User: What is the target, and where does the antibody sit on it?

Reply: The target is a DUF3006 domain-containing protein. The site covers a helix near its C-terminus, the loop that follows, and neighbouring strands. All structures and binding outcomes here are computed predictions, not measurements.

User: Here are the sequences, numbered sequentially along each chain rather than by an antibody scheme.

Target: MSDIELPDGTYTAVVDNVEDGLATVFFERDDEEVGNAVIEATRLPPDARHADAVLSVTIGDRSIEAASYYPESTANRAAEAQDRFDRLSKRPPSDEDG

Starting Fv: VH: QVQLVQSGAEVKKPGSSVKVSCKASGYTFRRYLIEWVRQAPGQGLEWMGIILPLTGQTDYNQRFKGRVTITADESTSTAYMELSSLRSEDTAVYYCARGLFLTVKALGLWGQGTLVTVSS VL: DIVMTQTPLSLSVTPGQPASISCRSSQSLLDSDGDTLLHWYLQKPGQSPQLLIYEAFNRASGVPDRFSGSGSGTDFTLKISRVEAEDVGVYYCMQDLYAPHTFGQGTKLEIK

Modelled complex:
């Protein structure tokens, strides 16, 4: 599939979706999105072949050389999304103002 | 590129249901909330509800209680809004929208709108 | 529900002149983090709403600097320092501090 246009190094990767054996992946460093790629899903650990999976990946020669799935980080990002939902679904205290 | 593309205009009879789709692309669909807003002809904007695609959790404007259902299909990056028991006053353009960024919840990305006309 | 009241509901402006639109909420829009959850939208004829100002003071990307927001608590103002023909449309304030999120009635801006 496509080469990964990133300098060699270690990144956080977040899976956006997996379709037809292809994974769309966003790469992060220092909490910033620094790139993305579409790769064969089989290049990821089996446990990470799903939306929202968070991984540590090592990029060398424009490809993934190592990948580790981080289930705790995956759960933490879910909590952040939940917090945003909770804030936008908040109702005022029981005494409503008109 | 980041966009929300909605299904086409529909003409419905009173008492029926409509389901409007909102296909997201260019971003991590499950992580952004999707909100639905409608606008009757010549009228202002009315918030209908919100979904977190990650969990499927929803919250609705109680004005529509029992008639609106918002869902999301993660495999197609598509959100849906279904409005049942349609009445003529439900004639409106229906919009889906997303916050500007994960850190900025204000609705910054809008679909093109779907006109739903309810007439006998 | 938080009621959002806009004034005026209609505004006719000579090009190059300033315009000012007020929005009043039925309760404070200040959240626990100190952010003011009041947003301004422009809906140009035939288009979806577009975000102009978020959290009362911040211009969204690509919005000209002739647009500015001010206010606090329950009283907010959108100002256009020099109105241009492309500014025609309906302006809405909106709050998302509490569900249901609510919009003002809209202010239609026209060119004289």

Is binding impaired by heavy Phe101 to Asn?

Reply: No, it is predicted to improve, and this variant becomes the reference, the best design so far, on which the next step builds. Neither residue at this CDR-H3 position holds a steady target contact, although heavy Thr28 gains hydrogen bonds to target Glu33. The benefit may be indirect.

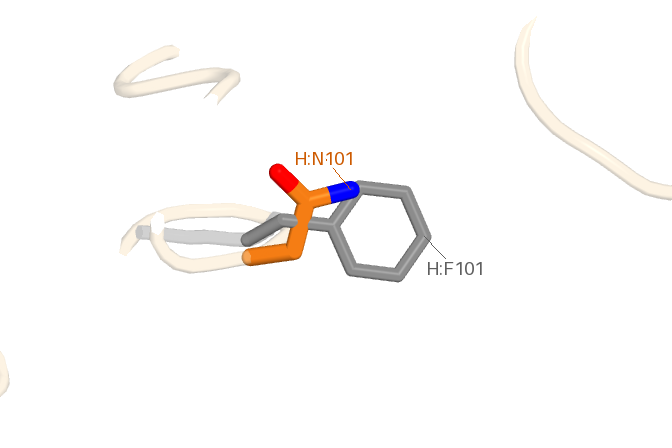
Heavy Phe101 to Asn, the old binder overlaid on the new pose, with the old side chain gray and the new orange; target residues, blue in other close-ups, are too distant to appear. The close-ups each come from a single predicted structure, whose polar contacts are dashed; a bond that most other predictions lack is treated as absent in the text.

User: Characterise the outcome of heavy Arg30 to Lys together with heavy Leu33 to Pro.

Reply: Improved predicted binding, so both CDR-H1 mutations join the reference. Lys30 keeps the salt bridge to target Asp52, and Pro33, like leucine, rests against target Arg84, Phe85 and Leu88. Heavy Tyr27 and Tyr32 gain contacts with target Glu33, while a few others disappear. Proline may stiffen the loop, but neither mutation can be credited alone.

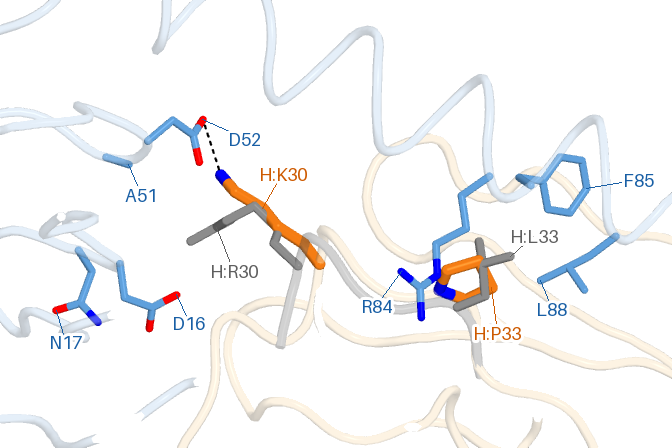
Heavy Arg30 to Lys and Leu33 to Pro, with target Asp52, Arg84, Phe85 and Leu88.

User: How does heavy Asp59 to Tyr affect the bound state?

Reply: The modelled bound state is destabilised. This CDR-H2 aspartate forms a salt bridge with target Arg91. Tyrosine touches target Ser89 and Arg91 but cannot pair charges, which probably explains the loss. The hydrogen bond from heavy Tyr60's backbone to that arginine also goes.

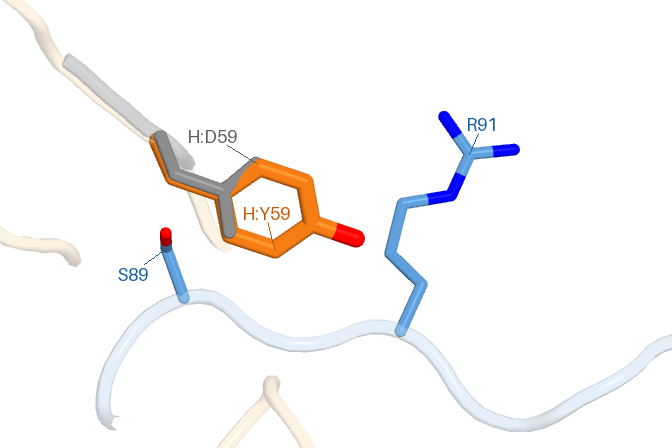
Heavy Asp59 to Tyr, with target Ser89 and Arg91.

User: Sort light Tyr98 to Val: stronger binder, weaker binder, or no change?

Reply: Weaker, by prediction. The CDR-L3 tyrosine lies along target Lys90, Arg91 and Pro92, whereas valine reaches only the proline. It seems too small to cover this loop.

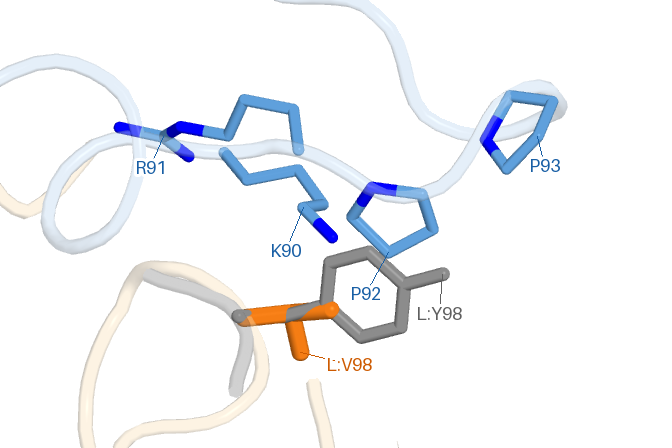
Light Tyr98 to Val, with target Lys90 through Pro93.

User: Suppose heavy Thr103 to Pro is present. Is this a poorer binder?

Reply: Yes, it is expected to be poorer. Threonine in CDR-H3 leans on target Asp31, while proline makes no lasting contact. Heavy Asn101 also loses a hydrogen bond it has by now formed with target Glu32, suggesting that proline distorts the loop.

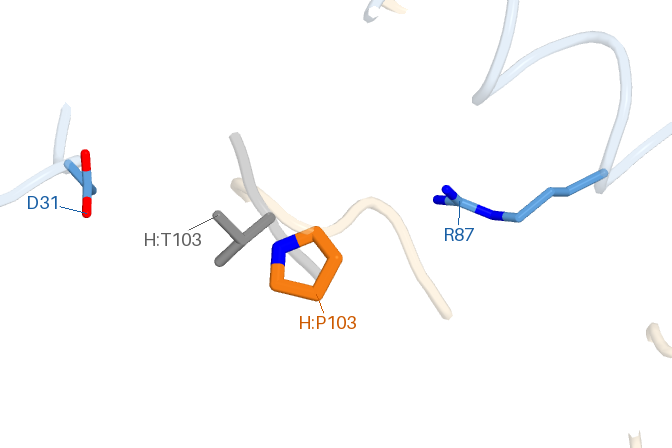
Heavy Thr103 to Pro, with target Asp31 and Arg87.

User: What is expected of heavy Asn101 to Tyr with heavy Thr103 to His?

Reply: Probably diminished binding. Tyrosine keeps asparagine's contacts with target Glu32 and Arg84, and histidine adds a hydrogen bond to target Asp31. Between them, however, heavy Leu102 loses its contact with target Glu28 and its backbone pairing with target Asp31. Either larger side chain, or both, may displace the loop.

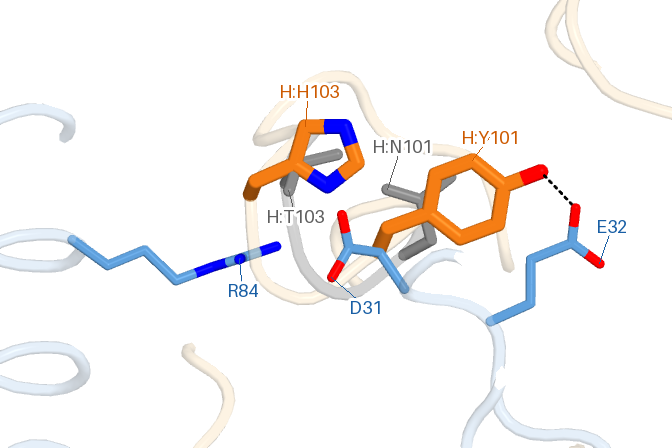
Heavy Asn101 to Tyr and Thr103 to His, with target Asp31, Glu32 and Arg84.

User: Does light His101 to Trp impair binding?

Reply: Yes, severely, in the prediction. This CDR-L3 histidine sits against target Leu88 and hydrogen-bonds to its backbone. With tryptophan, the antibody cannot be placed reliably on the target, plausibly because the larger ring does not fit.

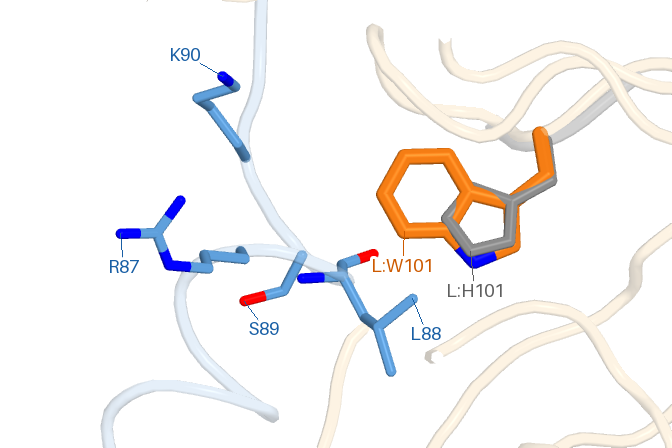
Light His101 to Trp, overlaid on the earlier design's pose, with target Arg87 through Lys90.

User: Characterise the outcome of heavy Ile50 to Phe.

Reply: Greatly impaired predicted binding. Isoleucine in CDR-H2 meets target Phe85 and Leu88. Phenylalanine touches both and adds target Ser89, but CDR-H1 contacts rearrange, with heavy Arg31 trading target Asp52 for Glu28. Extra bulk here may shift the whole fit.

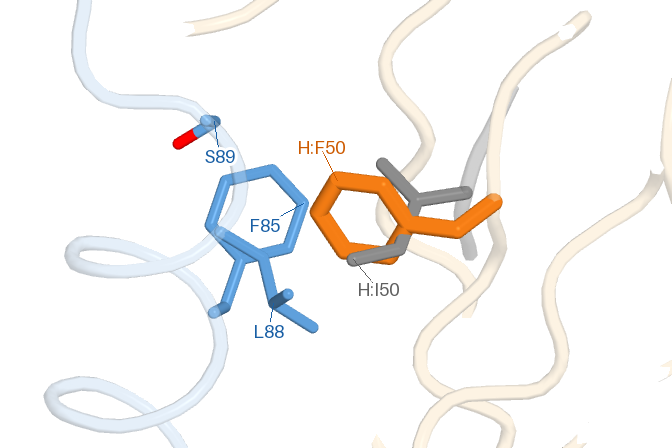
Heavy Ile50 to Phe, with target Phe85, Leu88 and Ser89.

User: What is the impact of heavy Asp59 to Trp on the bound state?

Reply: It is computed to be less stable. Like tyrosine, tryptophan contacts target Ser89 and Arg91 but gives up the salt bridge and heavy Tyr60's backbone hydrogen bond. A broad ring apparently cannot replace the charge.

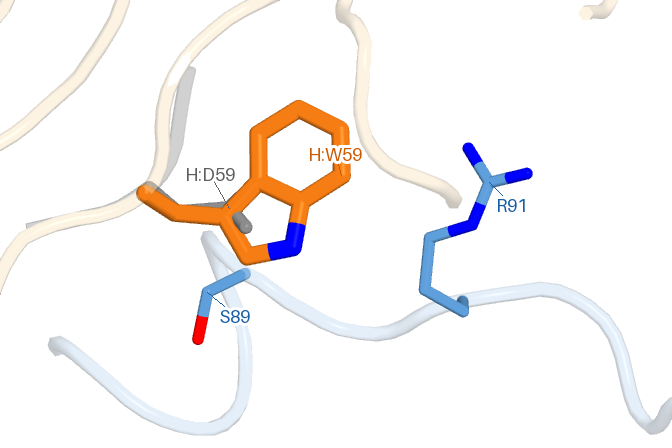
Heavy Asp59 to Trp, with target Ser89 and Arg91.

User: Stronger, weaker or no change: where does heavy Arg98 to Tyr fall?

Reply: A weaker predicted binder. Arginine at the base of CDR-H3 forms a salt bridge with target Glu33, whereas tyrosine finds no steady partner. Heavy Tyr27 and Tyr32 also lose contacts with that glutamate, so the charge pair may organise this patch.

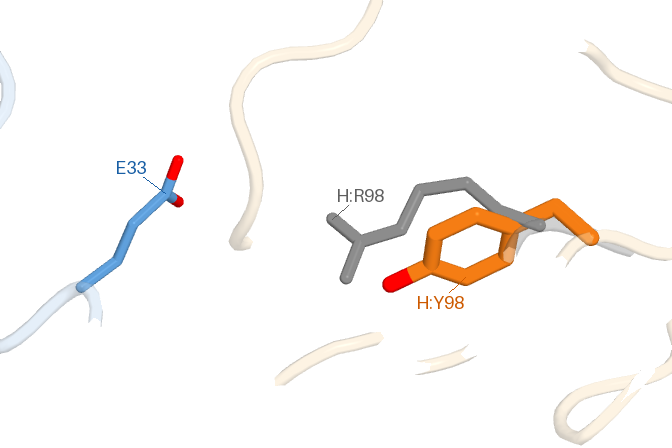
Heavy Arg98 to Tyr, with target Glu33.

User: Suppose the design carries heavy Tyr32 to Ser. Does it become a poorer binder?

Reply: No, a better one in the prediction, and it becomes the reference. Tyrosine hydrogen-bonds to target Glu33 and touches target Arg84, while serine holds no contact. However, heavy Leu102 now reaches target Glu33, and heavy Arg31 meets target Ala81. Removing the ring may let its neighbours settle closer.

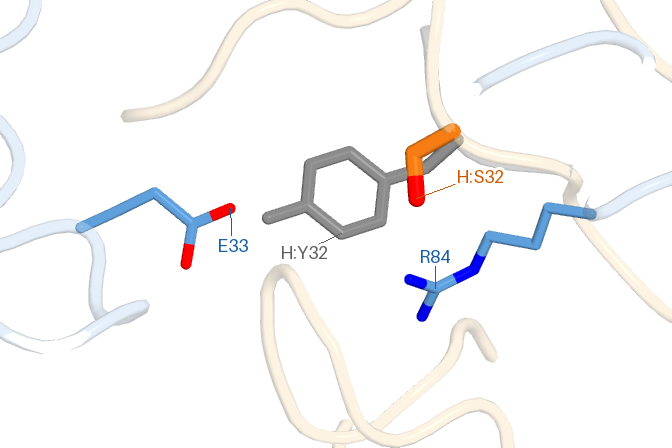
Heavy Tyr32 to Ser, with target Glu33 and Arg84.

User: What is the expected outcome of light Asp33 to Thr?

Reply: Probably unchanged binding, so the reference stays. The CDR-L1 aspartate forms a salt bridge with target Arg87, which threonine only grazes. This pair seems to contribute little, as is common when water competes for the charges.

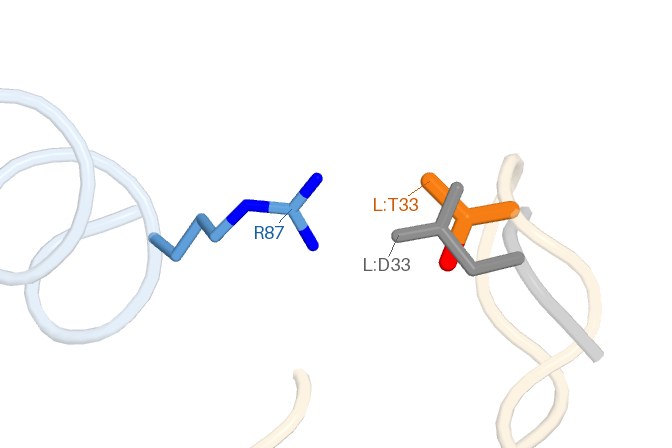
Light Asp33 to Thr, with target Arg87.

User: Is binding impaired by heavy Arg31 to Tyr?

Reply: No, predicted binding is roughly preserved, though the mutation is not kept. A hydrogen bond replaces the salt bridge to target Asp52, and contact with target Arg77 and Ala81 extends to Ala78. The added packing may offset the lost charge.

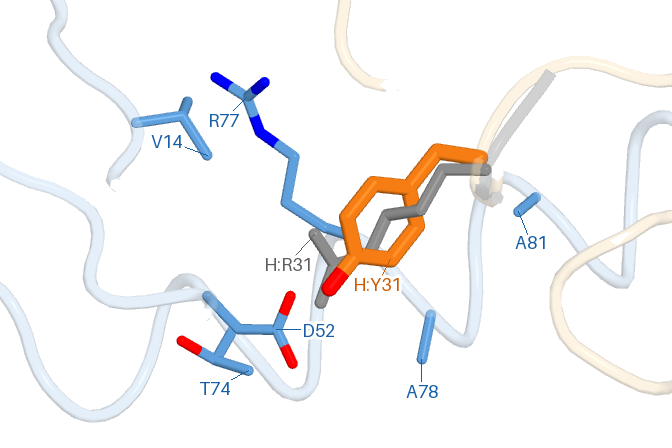
Heavy Arg31 to Tyr, with target Asp52, Arg77, Ala78 and Ala81.

User: Characterise the outcome of heavy Asp59 to Leu.

Reply: Much weaker modelled binding. Leucine leaves target Arg91 and lies against target Phe85, Leu88 and Ser89, while heavy Pro33 loses target Arg84 and Phe85. Like both aromatic replacements it lacks the salt bridge, and it may also disturb the hydrophobic centre.

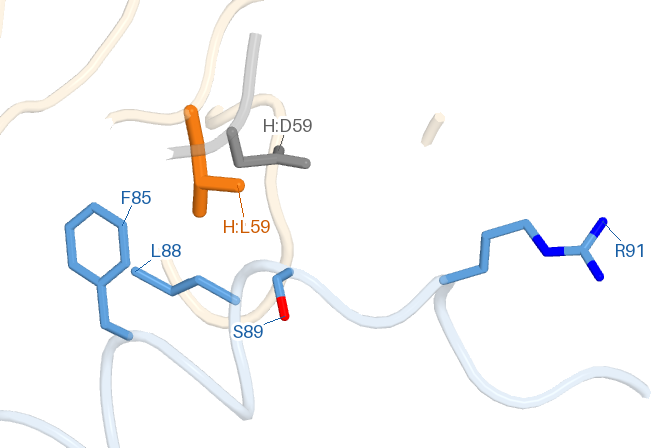
Heavy Asp59 to Leu, with target Phe85, Leu88, Ser89 and Arg91.

User: How do heavy Arg31 to Tyr and light Ala99 to Ser together affect the bound state?

Reply: Its predicted stability is about the same, and neither is carried forward. Tyrosine makes the same exchange as before. Serine retains alanine's contacts with target Ser89, Lys90 and Arg91 and adds a hydrogen bond to that arginine, without evident benefit.

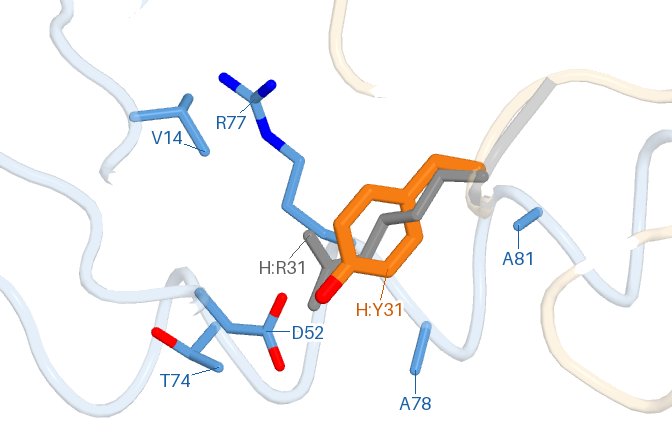
Heavy Arg31 to Tyr, with target Val14, Asp52, Arg77, Ala78 and Ala81.

User: Sort heavy Thr55 to Leu with heavy Thr103 to Ser: stronger, weaker or no change?

Reply: No appreciable predicted change, so the reference stands. Either residue at heavy position 55 only brushes target Gln82. Serine keeps threonine's contact with target Asp31, which may be why it is tolerated where proline is not.

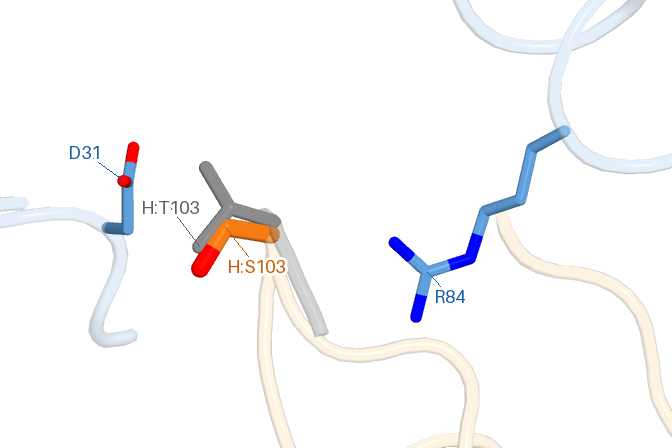
Heavy Thr103 to Ser, with target Asp31 and Arg84.

User: Which design is best overall?

Reply: The one with heavy Arg30 to Lys, Tyr32 to Ser, Leu33 to Pro and Phe101 to Asn, and an unchanged light chain. It is predicted to bind far better than the start, with a confidently modelled interface.

Final Fv: VH: QVQLVQSGAEVKKPGSSVKVSCKASGYTFKRSPIEWVRQAPGQGLEWMGIILPLTGQTDYNQRFKGRVTITADESTSTAYMELSSLRSEDTAVYYCARGLNLTVKALGLWGQGTLVTVSS VL: DIVMTQTPLSLSVTPGQPASISCRSSQSLLDSDGDTLLHWYLQKPGQSPQLLIYEAFNRASGVPDRFSGSGSGTDFTLKISRVEAEDVGVYYCMQDLYAPHTFGQGTKLEIK

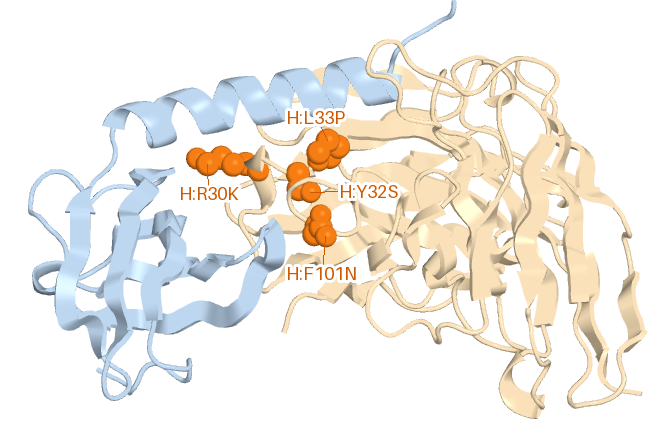
The final complex, target pale blue and binder pale orange, with side chains that differ from the start as orange spheres.

User: What does this target want from a binder?

Reply: The predictions favor a close fit around target Phe85 and Leu88, supplied by heavy Pro33, Ile50 and Leu52 and light His101. On either side they favor complementary charges: heavy Asp59 for target Arg91, and heavy Arg98 for target Glu33. A broad ring at light Tyr98 covers the target loop after the helix.

They also favor a small residue at heavy position 32, and compact polar residues at heavy 101 and 103 beside target Glu32 and Asp31. Heavy 31 and 55 and light 33 and 99 tolerate the replacements tried.

Avoid larger rings at heavy 50 or light 101, losing the charge at heavy 59 or 98, shrinking light 98, proline at heavy 103, and enlarging heavy 101 and 103 together.